The starting design is a 68-residue minibinder, modelled against a glutathione S-transferase from Actinomycetota. The binding outcomes described here, like the structures, all come from computation, and none has been measured.

Target sequence, possibly a single domain of the enzyme: MTGQILHIATRADWEAAQRDGAYTTSTRGRTLAEEGFIHAARPEQVQPVFDRYYADADEPLVLLVIDPDRLGAEVRVEPVGDDTYPHVYGPIEPAAVVEVHPLDADGRRDQSRAQR

Starting binder: QRLRFPGPQKEKFEAFLERVARFMEERGREPTDEELFSLGMEVTGNKAWANFLIIAYRALMEELRAAQ

Predicted starting complex, target first:
Amino acid sequence: MTGQILHIATRADWEAAQRDGAYTTSTRGRTLAEEGFIHAARPEQVQPVFDRYYADADEPLVLLVIDPDRLGAEVRVEPVGDDTYPHVYGPIEPAAVVEVHPLDADGRRDQSRAQR
Amino acid sequence: QRLRFPGPQKEKFEAFLERVARFMEERGREPTDEELFSLGMEVTGNKAWANFLIIAYRALMEELRAAQ
Repeated sequence: MTGQILHIATRADWEAAQRDGAYTTSTRGRTLAEEGFIHAARPEQVQPVFDRYYADADEPLVLLVIDPDRLGAEVRVEPVGDDTYPHVYGPIEPAAVVEVHPLDADGRRDQSRAQR
Repeated sequence: QRLRFPGPQKEKFEAFLERVARFMEERGREPTDEELFSLGMEVTGNKAWANFLIIAYRALMEELRAAQ
């Protein structure tokens, strides 16, 4: 996987990761230690992931844009159902996150308010 | 219930646990958070990995103590 990969995070978990020096949440409420990897997505997969797992979230969400070349962890592209998804087999360094975009209640980014 | 690690992470965690065990044998006490970070950096050379190993170590220790 050589292109950017994306991950939906709560703002709180992203802020904690910046303080702690490692992002370790996989899917909503599940950890890297429990899952063995962090679920990620290609850009076109983000909306379906939001719809399936985050549509009822009642806290602020952000979209993390990740440069896999900056990761110390292996990225594996693995089958899930009829598709494949990138899985990060280890923690995500905050420095590997090159863009951060707030998501609205429909899971869409507000490009005029992108954060770094 | 024990934490599960896919293969690539397992080797790092095992090396980390070995370093922690040697620290405790030599010093007669548990490492501080700062000492755990130093051990993680010796094993991995990577801050994010070191921090993850500390998190996993603390979770394991909580599970082991709860089993007593």

The binder meets the target in two patches. Near its N-terminus, Pro6 in a loop rests on target Gly36 and Tyr89, while Gln9 in helix 1 hydrogen-bonds to their backbone and leans on the tyrosine.

The other patch centres on helix 3. Ala48 sits against target Ala22, Pro91 and Glu93, Trp49 covers target Ala73, Gly90 and Pro91, and Phe52 nestles among target Thr24, Leu32, Ala33 and Pro91. Asn51 hydrogen-bonds to the backbone of target Asp20, and Asn46, just before the helix, to target Glu93. Throughout, residues belong to the binder unless marked as the target's.

## Mutant 1: Gln9 and Phe52

Problem: What happens with arginine in place of Gln9 and valine in place of Phe52?

Solution: The mutant is predicted to bind far more weakly than the starting design, which remains the parent, meaning the best design so far. No reliable pose emerges. Arginine may disrupt glutamine's hydrogen bonds, and valine may fall short of the surface the ring covers, but their effects cannot be separated.

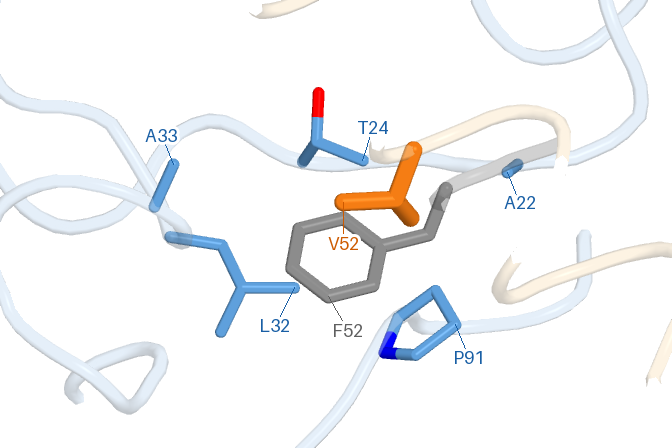
Valine (new side chain, orange) in place of Phe52 (old side chain, gray), with target residues including Thr24, Leu32 and Pro91 in blue. Only one of the repeated predictions is pictured each time, with dashes for its possible hydrogen bonds; the text counts only contacts that most of the models share.

## Mutant 2: Pro8 and Trp49

Problem: How does methionine in place of Pro8 fare alongside threonine in place of Trp49?

Solution: The pair is expected to reduce affinity, and its placement on the target is uncertain. Pro8 only grazes target Arg76, whereas Trp49 lies across a largely nonpolar patch, so the missing ring is the likelier cause, though unproven.

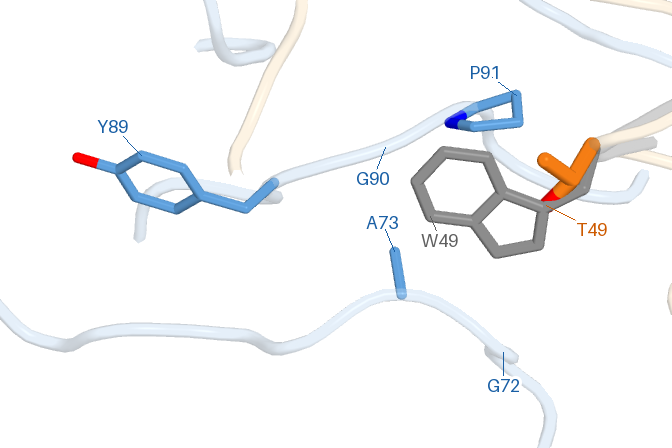
Threonine in place of Trp49, near target Ala73, Gly90 and Pro91.

## Mutant 3: Arg4 and Phe52

Problem: What about leucine in place of Arg4, with isoleucine in place of Phe52?

Solution: These replacements are predicted to impair binding severely, leaving no trustworthy pose. Arg4 hardly reaches target Ala33 in the parent. Isoleucine is hydrophobic but branched, and may be a poor stand-in for a flat ring, although either change could contribute.

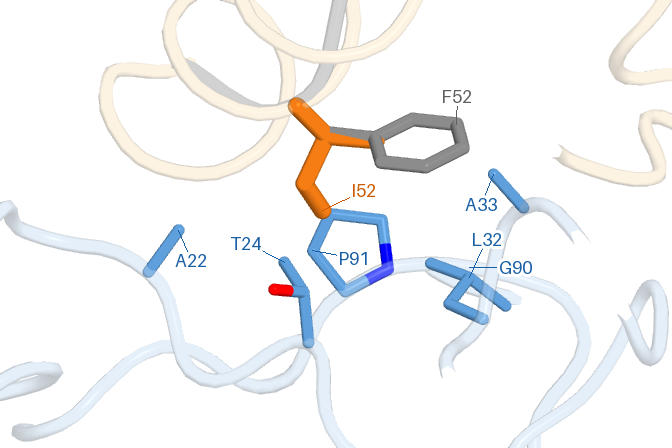
Isoleucine in place of Phe52, overlaid on the parent's pose beside target Thr24, Leu32, Ala33 and Pro91.

## Mutant 4: Phe52

Problem: What does methionine in place of Phe52 do by itself?

Solution: Predicted binding is much weaker, and the binder has no well-defined placement. Here the loss belongs to position 52 alone. Methionine is large and nonpolar, so the surface around target Leu32 and Pro91 appears to prefer the shape of a rigid aromatic ring.

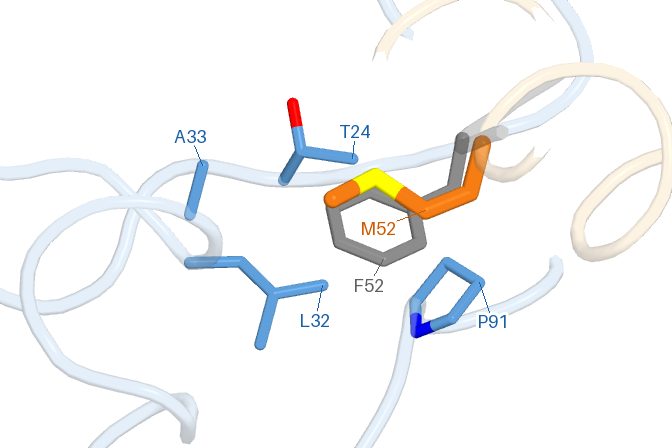
Methionine in place of Phe52, among target Thr24, Leu32, Ala33 and Pro91.

## Mutant 5: Asn51

Problem: How does the design respond to arginine in place of Asn51?

Solution: It is predicted to bind far more tightly, and this mutant becomes the parent. Arginine keeps the hydrogen bond to the backbone of target Asp20 and adds packing against target Ala22. Elsewhere, Arg4 settles against target Glu35. A longer side chain probably helps by offering a nonpolar stem as well as a polar tip.

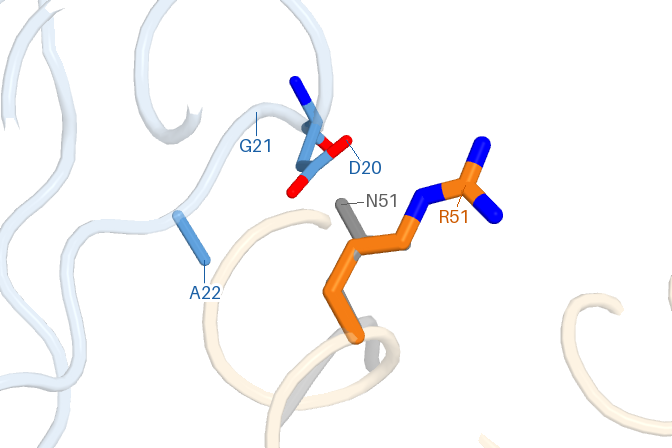
Arginine in place of Asn51, beside target Asp20, Gly21 and Ala22.

## Mutant 6: Trp49

Problem: What follows from asparagine in place of Trp49?

Solution: The replacement is expected to reduce affinity sharply. Asparagine still meets target Pro91 but gives up target Ala73 and Gly90. Arg4 also leaves target Glu34 and Glu35, and Gln9 loses its hydrogen bond to target Gly36, suggesting that the broad indole ring helps seat both patches.

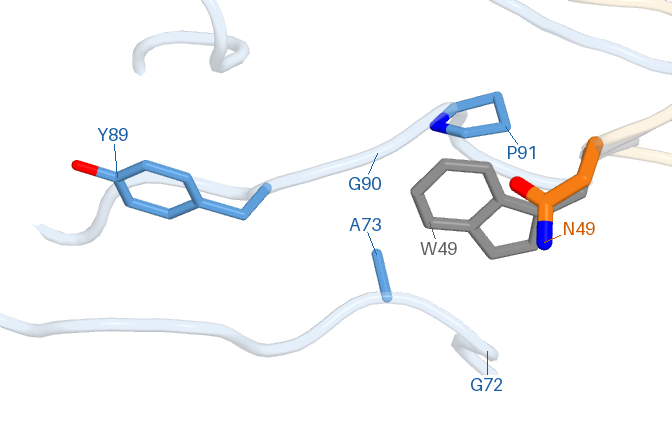
Asparagine in place of Trp49, facing target Ala73, Gly90 and Pro91.

## Mutant 7: Phe52

Problem: What is the effect of alanine in place of Phe52?

Solution: Alanine is predicted to impair binding. It reaches target Pro91 but not target Thr24, Leu32 or Ala33. The N-terminal loop rearranges: Phe5 moves against target Leu32 and Ala33 and forms a backbone hydrogen bond with the latter, while Leu3 and Arg4 lose contacts. This borrowed ring may partly make up for the missing one.

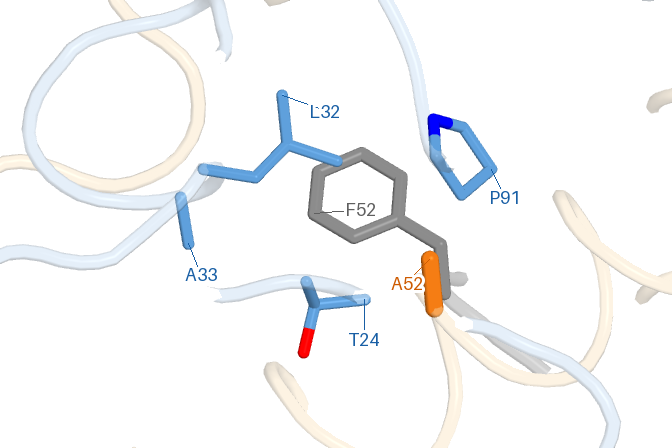
Alanine in place of Phe52, with target Thr24, Leu32, Ala33 and Pro91.

## Mutant 8: Ala48

Problem: How does arginine in place of Ala48 compare with the parent?

Solution: It is predicted to bind far more weakly, with no dependable pose. Arginine could in principle pair with target Glu93, but alanine already sits close against that residue and target Ala22 and Pro91. There is probably too little room.

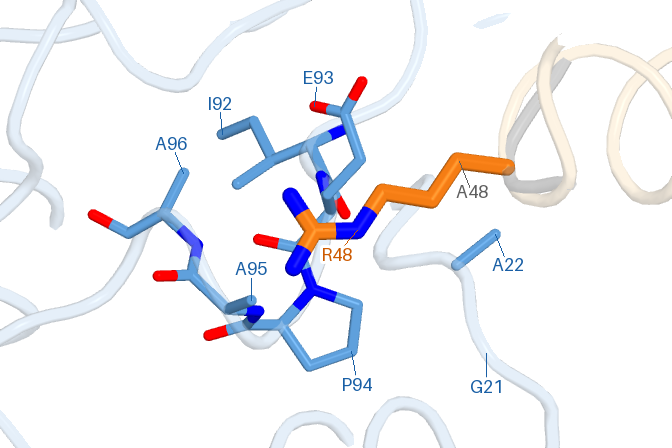
Arginine in place of Ala48, superimposed on the parent's pose near target Ala22, Ile92 and Glu93.

## Mutant 9: Ala48

Problem: And glycine in place of Ala48?

Solution: This too is expected to reduce affinity greatly, and the bound arrangement is unclear. Glycine removes the methyl group that rests among target Ala22, Pro91 and Glu93, and it tends to loosen helices. Either effect could account for the loss.

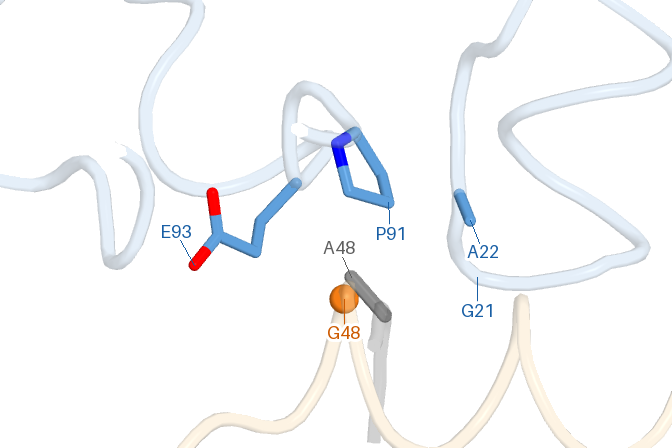
Glycine in place of Ala48, next to target Ala22, Pro91 and Glu93.

## Mutant 10: Phe5 and Arg51

Problem: What comes of methionine in place of Phe5 together with lysine in place of Arg51?

Solution: The combination is predicted to improve binding, and both replacements pass into the new parent. Neither side chain at loop position 5 touches the target consistently. Lysine stays against target Ala22 but drops the hydrogen bond to target Asp20, while Gln9 gains packing against target Tyr89. That hydrogen bond seems dispensable, but neither replacement can take the credit alone.

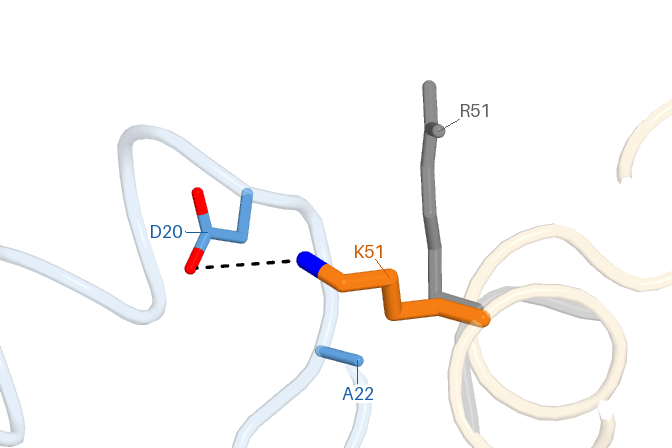
Lysine in place of Arg51, beside target Asp20 and Ala22.

## Mutant 11: Arg4 and Pro6

Problem: What if the loop carries serine in place of Arg4 and lysine in place of Pro6?

Solution: Much weaker binding is predicted. Serine retains the backbone hydrogen bond with target Ala33 but loses arginine's packing against the acidic target Glu34 and Glu35. Lysine keeps proline's contacts and adds a hydrogen bond to the backbone of target Glu35, and Gln9 picks up target Gly90. Lost packing, a floppier loop or both may outweigh these gains.

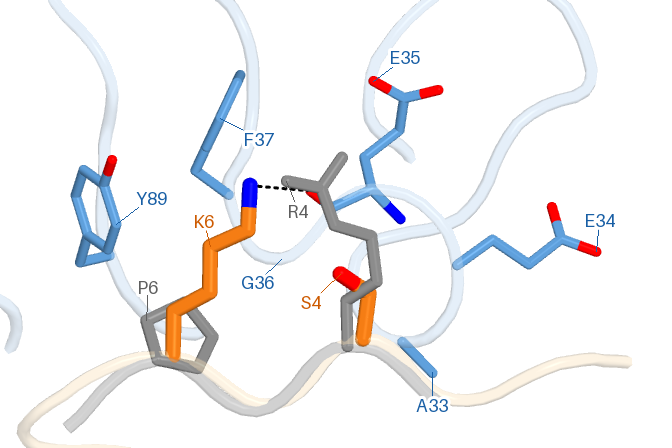
Serine in place of Arg4 and lysine in place of Pro6, along target Ala33 to Phe37 and Tyr89.

## Mutant 12: Ala56

Problem: Does glutamine in place of Ala56, further along helix 3, make a difference?

Solution: It is predicted to impair binding badly. Alanine has no lasting contact with the target, and glutamine merely brushes target Ala33, while Gln9 loses its packing against target Tyr89. Crowding is possible, but the contacts do not explain so large a loss.

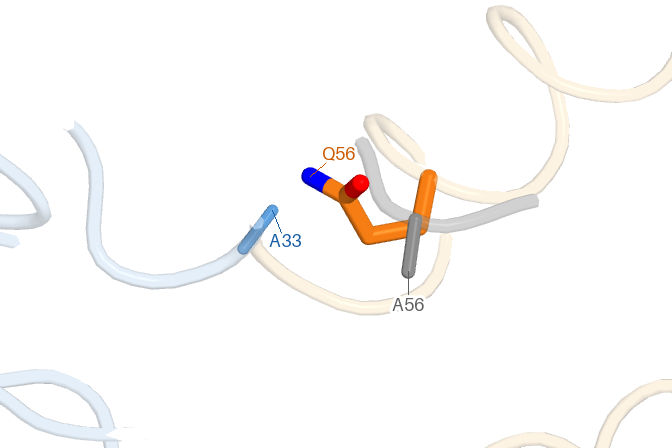
Glutamine in place of Ala56, near target Ala33.

## Mutant 13: Lys51 and Ile55

Problem: How do alanine in place of Lys51 and asparagine in place of Ile55 perform?

Solution: Together they are expected to reduce affinity steeply, and no convincing pose is found. Alanine may be too short to reach target Ala22 as lysine does. Ile55 only skims target Thr24, but asparagine could weaken helix 3. Either might be responsible.

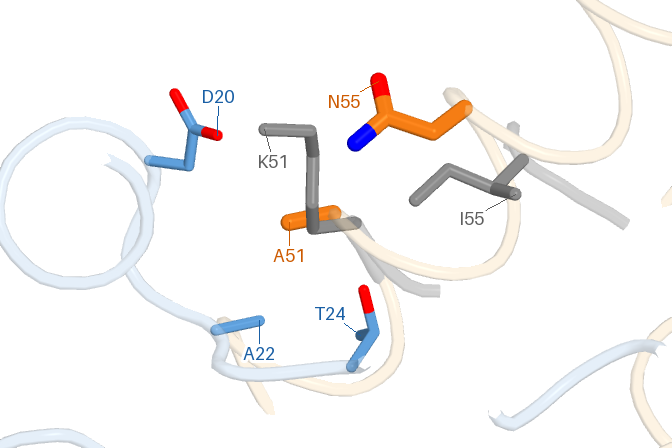
Alanine in place of Lys51 and asparagine in place of Ile55, with target Asp20, Ala22 and Thr24.

## Mutant 14: Pro6

Problem: What does lysine in place of Pro6 do on its own?

Solution: The mutant is predicted to bind far more weakly. Where proline rests on target Gly36 and Tyr89, lysine only grazes target Ala33 through Gly36. Arg4 loses its hydrogen bond with target Ala33 and its contact with target Glu35, and Gln9 no longer leans on target Tyr89. New contacts from Pro8 to target Tyr89 and Lys51 to target Asp20 do not compensate. Proline's rigidity may hold this loop in position.

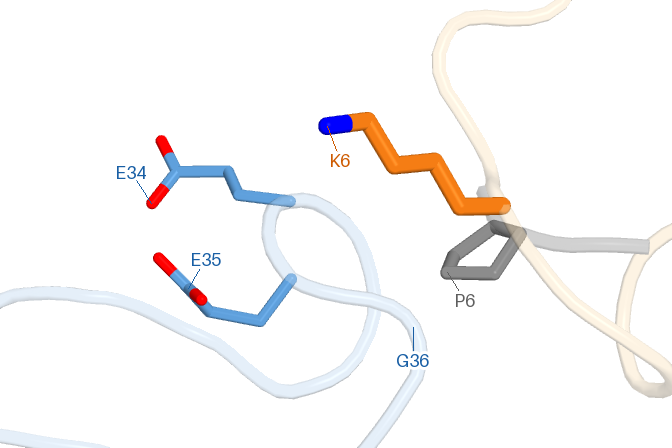
Lysine in place of Pro6, with the parent overlaid on the new pose beside target Glu34, Glu35 and Gly36.

## Mutant 15: Val20

Problem: What changes with alanine in place of Val20, in helix 1?

Solution: Predicted binding is essentially unchanged, and the parent is kept. Neither side chain makes steady contact with the target, which may be why the trim is tolerated.

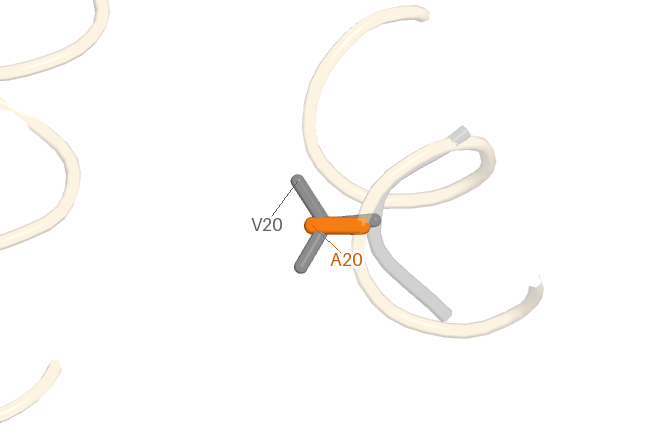
Alanine in place of Val20, with no target residue near enough to show.

## Mutant 16: Leu3

Problem: How does phenylalanine in place of Leu3 turn out?

Solution: It is expected to reduce affinity. Leucine, in the N-terminal loop, lies against target Ala33, whereas phenylalanine makes only glancing contact. The stiffer, larger side chain seems to fit this edge less well.

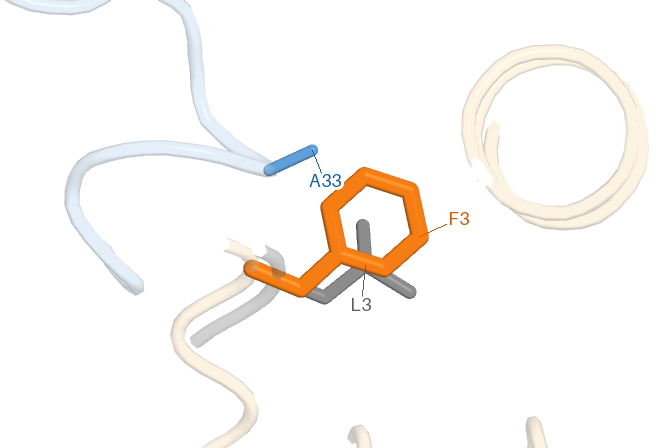
Phenylalanine in place of Leu3, next to target Ala33.

## Mutant 17: Pro6

Problem: What results from isoleucine in place of Pro6?

Solution: The replacement is predicted to impair binding greatly. Isoleucine still meets target Gly36 and Tyr89, though Arg4 slips off target Glu35. Such similar contacts explain little, which hints that proline's constraint on the backbone matters.

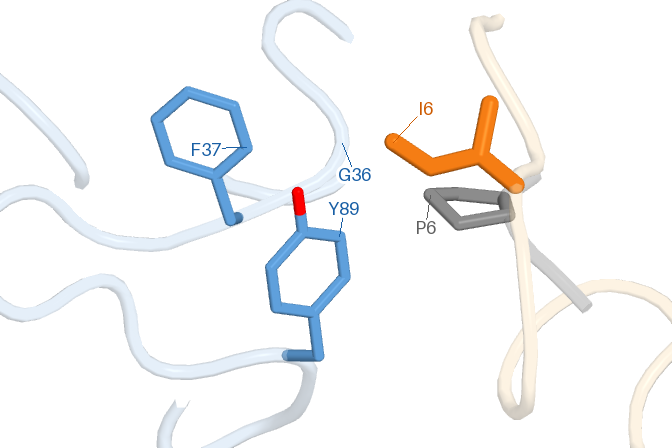
Isoleucine in place of Pro6, by target Gly36, Phe37 and Tyr89.

## Mutant 18: Ala48

Problem: Where does threonine in place of Ala48 leave the design?

Solution: It is predicted to bind much more weakly. Threonine touches the same target residues as alanine, but the other patch shifts. Arg4 loses its hold on target Ala33 and Glu35, Pro6 trades target Tyr89 for target Glu34, and Met5 and Pro8 meet target Ala33 and Tyr89 respectively. The branched side chain may tilt the whole binder.

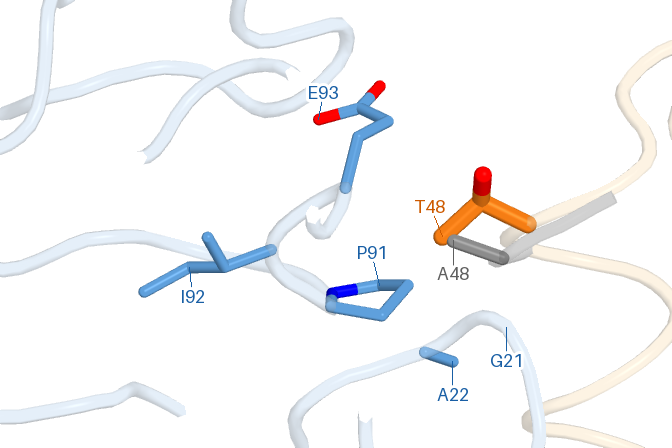
Threonine in place of Ala48, among target Ala22, Pro91 and Glu93.

## What the target wants

The best design overall is mutant 10, with methionine in place of Phe5 and lysine in place of the original Asn51. It is predicted to bind far more tightly than the starting design, through a confidently modelled interface.

Final binder: QRLRMPGPQKEKFEAFLERVARFMEERGREPTDEELFSLGMEVTGNKAWAKFLIIAYRALMEELRAAQ

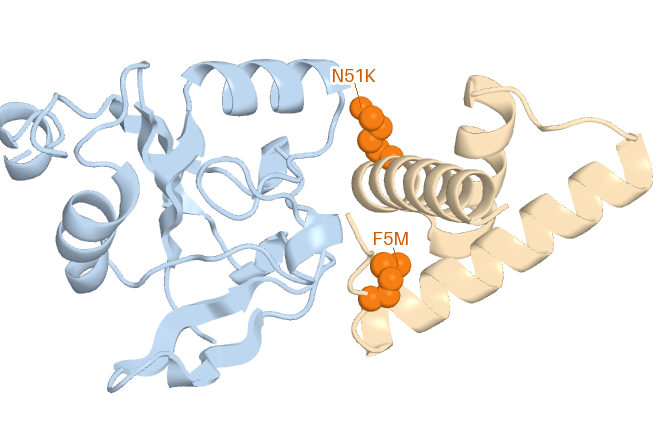
The final complex, with the target pale blue, the binder pale orange and the side chains that differ from the start as orange spheres.

The predictions favor a helix that fits closely around target Pro91. That means tryptophan at binder position 49 to span target Ala73 and Gly90, phenylalanine at 52 to reach target Thr24, Leu32 and Ala33, and alanine at 48, where both smaller and larger side chains fare poorly. Position 51 does best with a long, positively charged side chain lying against target Ala22.

In the N-terminal patch, they favor leucine at 3 against target Ala33 and proline at 6 against target Gly36 and Tyr89. The best design also keeps Arg4 beside target Glu34 and Glu35, and hydrogen bonds from Gln9 to target Gly36 and from Asn46 to target Glu93, although no mutant tests these residues singly.

The changes to avoid, by these predictions, are removing the aromatic rings at 49 and 52, replacing Pro6, resizing Ala48 and putting glutamine at 56. Keeping or adding contacts is not enough, since the two patches appear to need side chains that let both sit in place at once.